# Designing a minibinder against an archaeal PIN domain

A phenylalanine on one of the target's helices was the most distinctive residue of this site, offering an aromatic ring amid many acidic and polar side chains. The target was a PIN domain-containing protein from a Candidatus Woesearchaeota archaeon, and the binder was a helical miniprotein of 89 residues.

Target sequence: MKFVVDTGAMLSLASSLHFGKIRSLYELIITETIEHELQQFAVYNDNLGLKAQEVLKLKLVKKMPRHLLSLPLEKGEIEVFSLAYEEKCIALTDDAHAARVLREKFDVRVRPSFYVLVLLYKHKKISKEELIQDIDSILIRRNWLNGALWEYARREMEKL

Starting binder: GEKRRTFRRFLEAVQDIDGSADLDWREKAEALQELIVDLFKAMVAHGQPREALRELRRIFRMIAGAKSSLQLSRATYELSSLLREPMNS

Folding the sequences together gives this model.
Amino acid sequence: MKFVVDTGAMLSLASSLHFGKIRSLYELIITETIEHELQQFAVYNDNLGLKAQEVLKLKLVKKMPRHLLSLPLEKGEIEVFSLAYEEKCIALTDDAHAARVLREKFDVRVRPSFYVLVLLYKHKKISKEELIQDIDSILIRRNWLNGALWEYARREMEKL
Amino acid sequence: GEKRRTFRRFLEAVQDIDGSADLDWREKAEALQELIVDLFKAMVAHGQPREALRELRRIFRMIAGAKSSLQLSRATYELSSLLREPMNS
Repeated sequence: MKFVVDTGAMLSLASSLHFGKIRSLYELIITETIEHELQQFAVYNDNLGLKAQEVLKLKLVKKMPRHLLSLPLEKGEIEVFSLAYEEKCIALTDDAHAARVLREKFDVRVRPSFYVLVLLYKHKKISKEELIQDIDSILIRRNWLNGALWEYARREMEKL
Repeated sequence: GEKRRTFRRFLEAVQDIDGSADLDWREKAEALQELIVDLFKAMVAHGQPREALRELRRIFRMIAGAKSSLQLSRATYELSSLLREPMNS
């Protein structure tokens, strides 16, 4: 299974305790603009910057769409959604506004980054306890970015 | 205490703005600037050090000058970090 991943979603997945498993099971694809955005974060020496540096060392699969969808979004978002459309795969973004704009105009599958963690759990690659621990770890490391989304994810996974 | 609850409410407001599906990034930047005006008053009222007030001004300028959602996200990360410092002291 392959995913086209934006900057925020990539940094969330890279903050997972199970990022090694994620990379071994799934192909994570970025675009040129997403790589550029990661490079801009990588100049900082805080937790977010160090994660961007780690991701850049991985030499992820990089692809570009042949055609851009007409969307009132930024270049990186348009690239990710256009590539996911062409590749018939899921786009990963934690930006709720971008996801809503896409769904209103095009039939492209879009999921938040925690969907990948749910797949690990459903496919028995991690336990429920490991899933909850991982969400808590990501919340702590990224508690300001999409915090409401990650808190929702935690509550839903506790019900399992 | 009262300080911790106050800054927790501001952090929750930042998260609500950041996570909104209804606001584009420029609208989020405007909402954050309005929130920071109130946060500055709260930081003064709770005796936060000059270094924290300078950092808040720097973050405000980052938000006001942001040219992309990426630049806004960086500023939002730094704002959240600043808000967590008083909550942990």

All structures and binding effects described here were computed, and none was measured. Each round mutated the best design so far, called the template, and was compared with it.

At the start, the binder's fourth helix laid Leu70 and Arg74 against that phenylalanine, the target's Phe41. Its first helix reached the target's Asn146 and Gly147, and the following loop met Ala96 and Arg100.

## The rim at the target's His97 and Gly147

In round 1, the predicted effect of leucine 11 to asparagine and aspartate 24 to glutamate was that binding became neither stronger nor weaker. Position 11, in the first helix, had no lasting target contact in either form. In the loop, the longer Glu24 rested against the target's His97, which aspartate had only grazed. The binder's Tyr77 also traded the target's Trp144 for Arg142 and Asn143. These shifts brought no net advantage, and the template stayed.

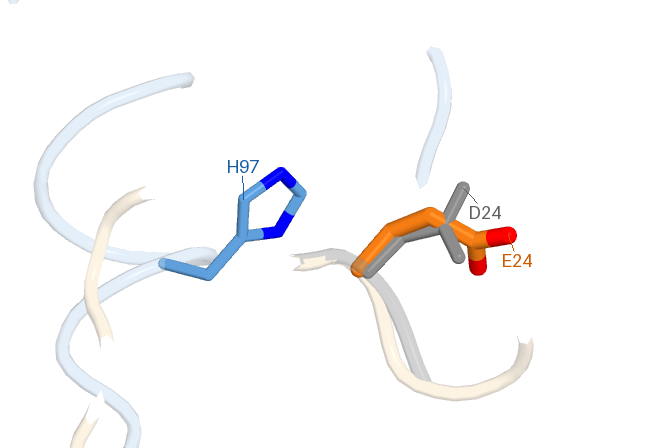
Aspartate 24 to glutamate beside the target's His97, with the old side chain in gray, the new one in orange and target residues in blue. In every panel, a dashed line is a polar contact in that particular model; some don't hold up in repeat predictions, and the text doesn't count them.

In round 2, the variant with glutamine 15 to phenylalanine and serine 20 to glutamate was expected to bind about as well as the template. Gln15 had lain against the target's Gly147, whereas the aromatic ring settled on Trp144. Position 20 remained at the fringe, near the target's His97. The binder's Ser81 and Arg84 gained hydrogen bonds to the target's Asn143, but the added contacts did not improve the prediction, and neither mutation was kept.

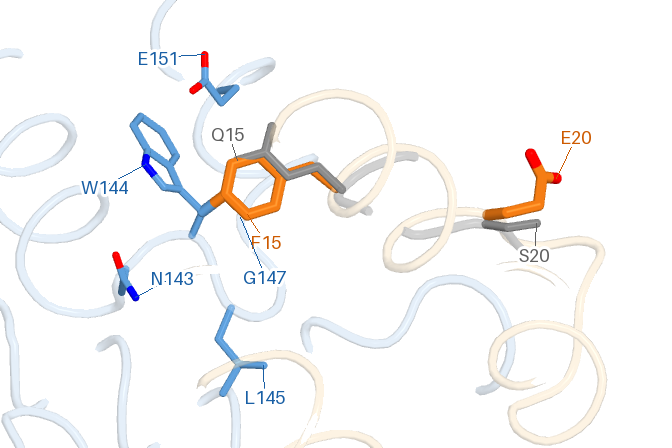
Glutamine 15 to phenylalanine and serine 20 to glutamate, with the target's Asn143, Trp144, Leu145, Gly147 and Glu151.

## The target's acidic cluster

In round 3, upon mutation of aspartate 18 to glutamine and serine 69 to lysine, the complex was predicted to form more readily. Ser69, in the fourth helix, had hydrogen-bonded to the target's Glu74. Lysine kept the backbone hydrogen bond and extended to form salt bridges with the target's Glu77 and Asp95. Gln18 gave up the aspartate's hydrogen bond to the backbone of the target's Asn146. Elsewhere, the binder's Trp25 gained a hydrogen bond to Glu74, and its Tyr77 one to the Leu48 backbone.

A long, positive side chain among carboxylates was the plausible source of the gain, although the mutations were not tested separately. Both entered the new template.

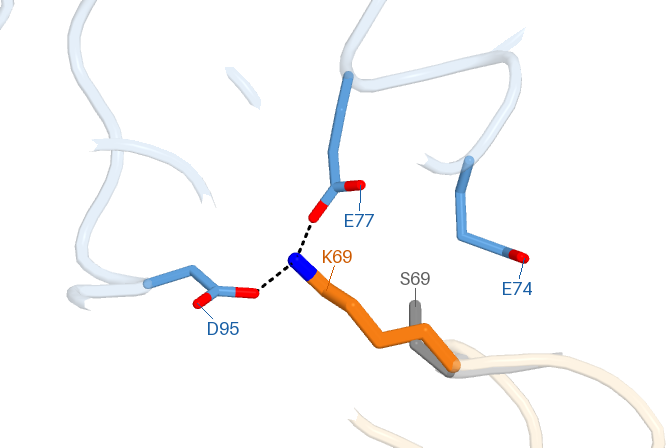
Serine 69 to lysine, with the target's Glu74, Glu77 and Asp95.

## The edge at the target's Gly147

In round 4, with glutamine 15 to asparagine and leucine 23 to methionine included, the binder was predicted to track the template closely. The shorter amide still lay on the target's Gly147 and also met Ala148. Methionine, like leucine, only brushed the target's His97. The binder's Lys69 no longer lay snugly against Glu77, with no evident net cost. The template was unchanged.

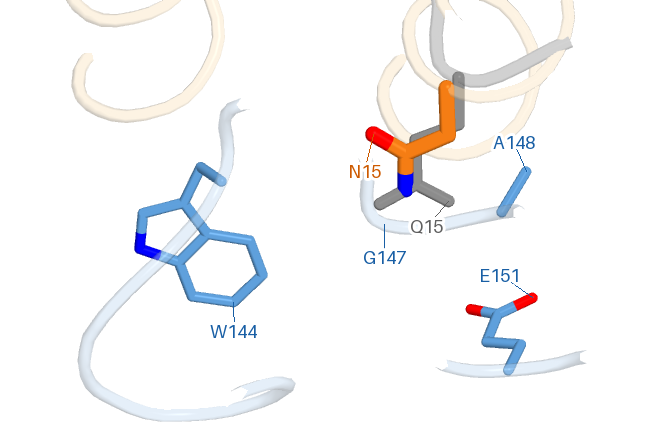
Glutamine 15 to asparagine, with the target's Trp144, Gly147, Ala148 and Glu151.

In round 5, glycine 1 to serine with glutamine 15 to asparagine was computed to be neutral for binding relative to the template. The binder's first residue had no stable target contact before or after. This time Asn15 left the target's Gly147 and only skimmed Asn146, suggesting that little depended on this contact. Neither mutation was retained.

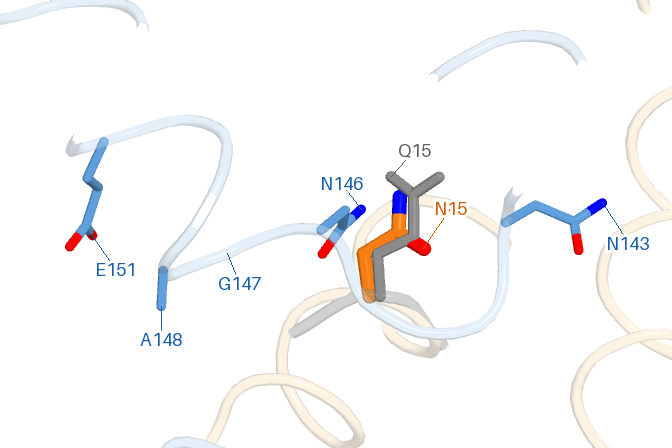
Glutamine 15 to asparagine, with the target's Asn143, Asn146, Gly147, Ala148 and Glu151.

## The target's Tyr44, Asp46 and His97

In round 6, for the variant with alanine 21 to glycine and arginine 74 to lysine, predicted binding deteriorated sharply. The binder's Arg74 had lain against the target's Phe41 and Tyr44 while forming a salt bridge with Asp46. Lysine preserved the bridge and the Tyr44 contact but lost Phe41. Gly21 retained the backbone hydrogen bond to the target's Arg100 but lacked the methyl group that had touched Ala96.

Arginine's flat guanidinium group can suit aromatic neighbors in a way that lysine's amine does not, but glycine may also have loosened the loop. Either could have contributed, and both were discarded.

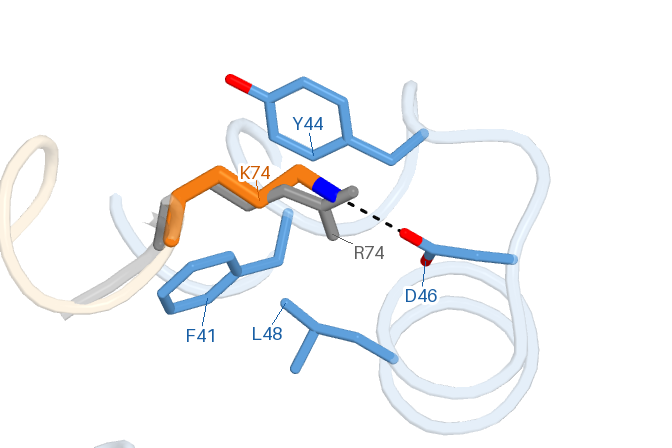
Arginine 74 to lysine, with the target's Phe41, Tyr44, Asp46 and Leu48.

In round 7, the modelled effect of leucine 23 to methionine and leucine 83 to isoleucine was to leave binding essentially as it was. Met23 again sat at the margin of the target's His97, and Lys69 again lost its close fit against Glu77. Position 83, in the fourth helix, did not engage the target as either isomer. The template stood.

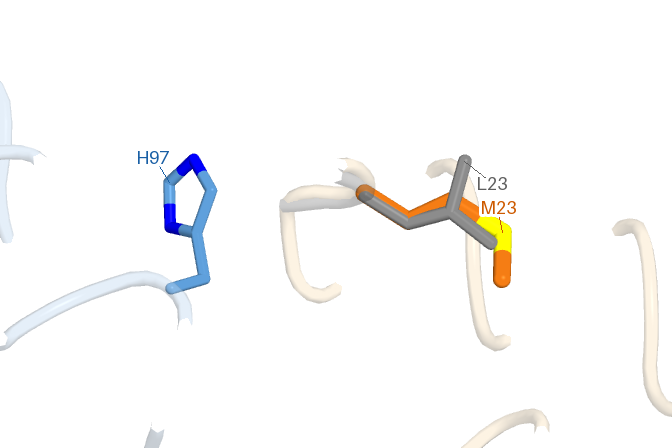
Leucine 23 to methionine beside the target's His97.

In round 8, the variant with glutamine 15 to asparagine and leucine 23 to glutamine was expected to bind as well as the template. Asn15 maintained contact with the target's Gly147, and polar Gln23 approached His97 as loosely as leucine had. Position 23 therefore seemed not to need a hydrophobic side chain. Neither mutation was carried forward.

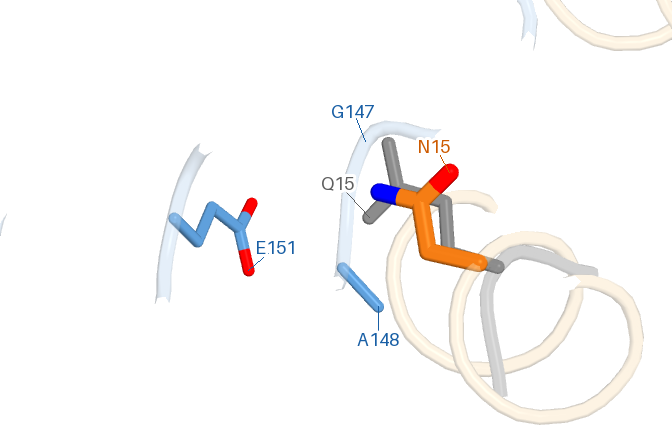
Glutamine 15 to asparagine, with the target's Gly147, Ala148 and Glu151.

In round 9, upon mutation of aspartate 24 to serine and arginine 74 to asparagine, the complex was predicted to form far less readily. The template's Asp24 had rested on the target's His97, but the variant could not be placed reliably, so its contacts were unknown. Short, neutral asparagine could not have reproduced the arginine's salt bridge to the target's Asp46, a plausible though unisolated cause. The pair was dropped.

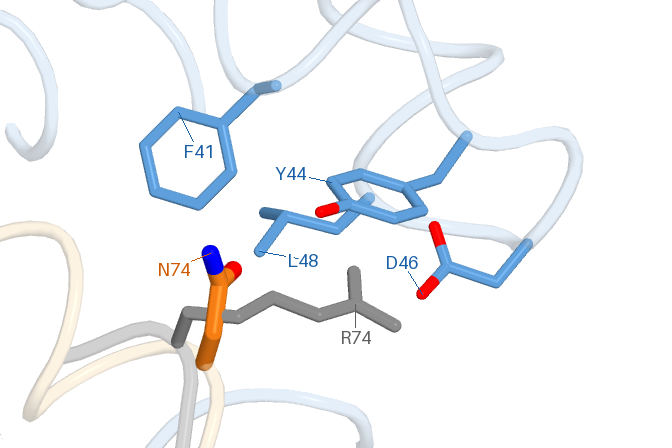
Arginine 74 to asparagine, with the target's Phe41, Tyr44, Asp46 and Leu48.

## Around the target's Phe41

In round 10, with leucine 23 to methionine, leucine 70 to valine and proline 86 to alanine included, the binder was predicted to outbind the template. The smaller Val70 touched the same target residues as leucine: Glu37, Gln40 and Phe41. The binder's Ser73 now met Phe41, while Arg74 lost that contact, Asp24 eased off His97 and Lys69 fitted less closely against Glu77. Met23 stayed peripheral, and position 86 stayed clear of the target.

The contacts did not readily explain the gain. Valine may have let the fourth helix settle differently, or removing proline may have steadied that helix. Met23 had brought no benefit in earlier pairings. All three mutations passed into the new template.

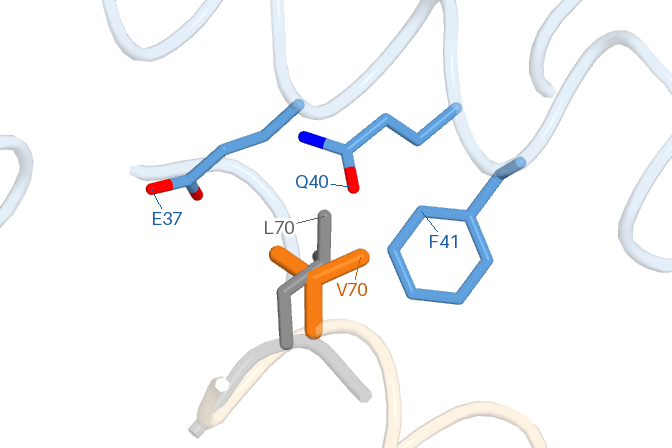
Leucine 70 to valine, with the target's Glu37, Gln40 and Phe41.

In round 11, the combination of aspartate 22 to glutamate, methionine 23 to isoleucine and arginine 74 to valine was computed to be strongly detrimental to binding. Glu22 lost the aspartate's salt bridge to the target's Arg100, and Ile23 remained marginal. Val74 touched the target's Phe41 and Tyr44 but had no charge to offer Asp46. Aromatic contact was apparently not enough, although the lost salt bridges could not be weighed separately. The template was retained.

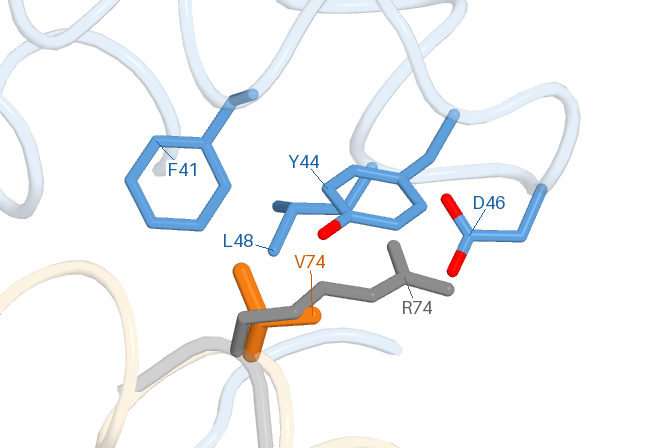
Arginine 74 to valine, with the target's Phe41, Tyr44, Asp46 and Leu48.

## From the target's Phe41 to its Asn143 loop

In round 12, for the variant with glutamine 15 to asparagine and serine 73 to methionine, predicted binding persisted almost unchanged. Asn15 kept the target's Gly147 but lost Ala148, which Gln15 reached in this template. Met73 preserved the serine's contact with the target's Phe41 and extended to Leu145. There seemed to be room for a flexible hydrophobic side chain but no reward for it, so the template stayed.

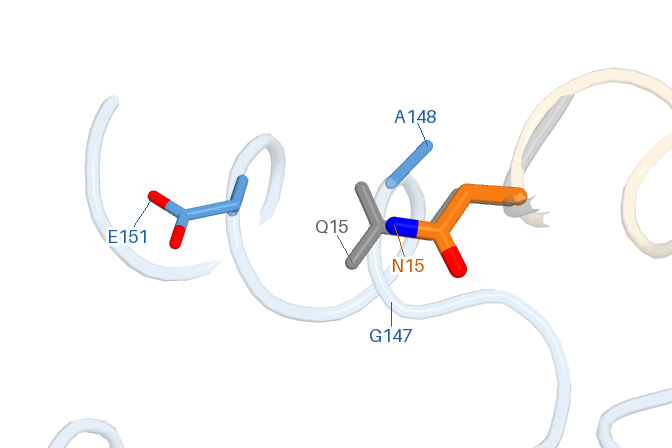
Glutamine 15 to asparagine, with the target's Gly147, Ala148 and Glu151.

In round 13, the predicted effect of glutamine 15 to asparagine, serine 73 to arginine and arginine 84 to threonine was that binding became weaker. Asn15 only grazed the target's Asn146 to Ala148 stretch, and Arg73 still touched Phe41. The short Thr84 lost the hydrogen bond and close fit that arginine had made with the target's Asn143. Since Asn15 had repeatedly been tolerated, that loss or the new charge at position 73 was the likelier cause. None was kept.

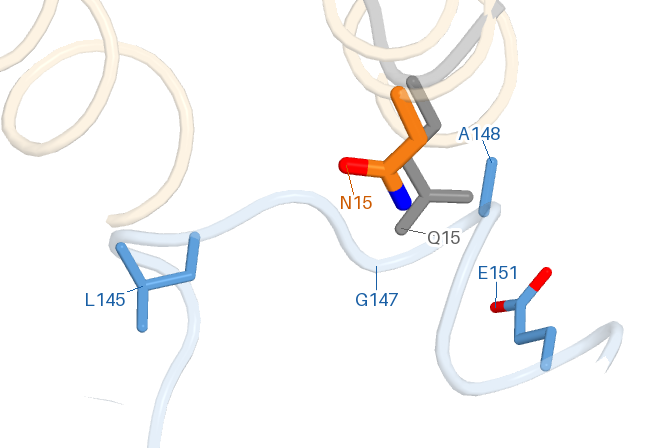
Glutamine 15 to asparagine, with the target's Leu145, Gly147, Ala148 and Glu151.

## The target's Asp46, Asp95 and Arg100

In round 14, the variant with lysine 28 to asparagine and arginine 74 to methionine was expected to bind far less tightly than the template. Lys28, in the second helix, had only brushed the target's Asp95 and His97, whereas Arg74 had engaged Tyr44 and Asp46. No trustworthy arrangement of the new complex emerged. Methionine offered length without the charge or guanidinium group, making position 74 the stronger suspect. Both mutations were discarded.

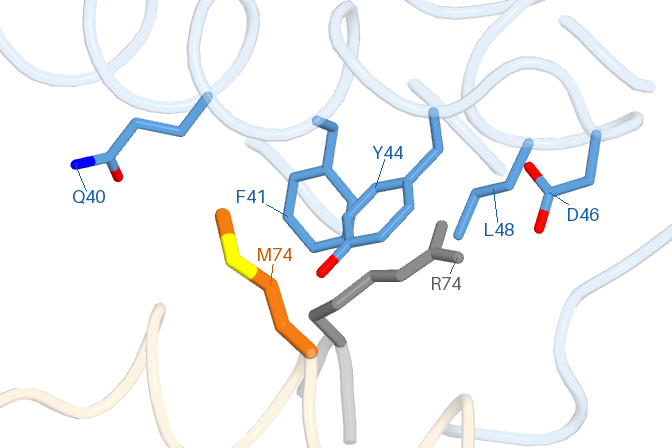
Arginine 74 to methionine, with the target's Gln40, Phe41, Tyr44, Asp46 and Leu48.

In round 15, upon mutation of aspartate 22 to lysine and lysine 28 to arginine, the complex was predicted to form about as readily as before. Reversing the charge at position 22 removed the salt bridge to the target's Arg100, while Arg28 formed one with Asp95. The changes may have offset each other, or both may have mattered little. The template stayed.

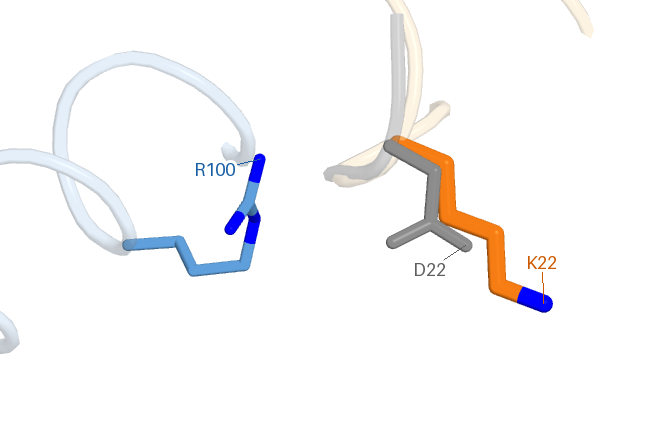
Aspartate 22 to lysine beside the target's Arg100.

## The interface as a whole

The best design was the template from round 10, carrying Gln18, Met23, Lys69, Val70 and Ala86. It was predicted to bind far better than the starting design, with a confidently modelled interface.

Final binder: GEKRRTFRRFLEAVQDIQGSADMDWREKAEALQELIVDLFKAMVAHGQPREALRELRRIFRMIAGAKSKVQLSRATYELSSLLREAMNS

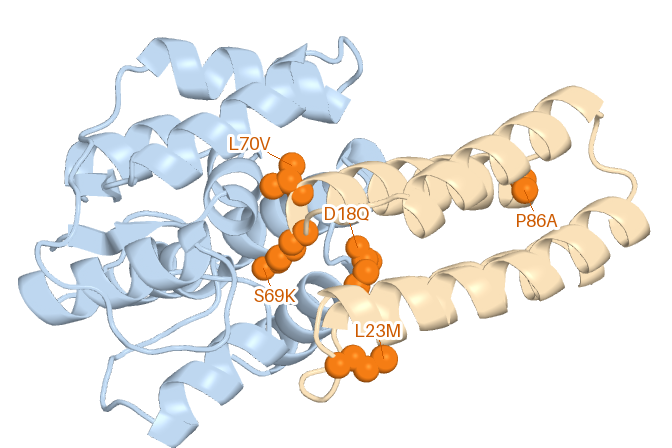
The whole final complex, with the target in pale blue, the binder in pale orange and side chains that differ from the start as orange spheres.

The predictions favored an interface carried by the binder's fourth helix. They favored arginine at position 74, against the target's Tyr44 and Asp46, and lysine at 69, among its Glu74, Glu77 and Asp95. A compact hydrophobic residue at 70 suited the Phe41 patch, with serine or methionine at 73. Tyr77, never varied, lay against the target's Asp46 and Leu48, while Ser81 and Arg84 supplied hydrogen bonds to Asn143. Outside that helix, Ala21 and Trp25 added contacts, and positions 15 and 23 accepted varied side chains.

The predictions argued most strongly against replacing the binder's Arg74. Every variant that did so fared far worse, even with lysine, though each carried other mutations too. More tentatively, they disfavored glycine at 21 and the pairing of arginine at 73 with a short side chain at 84.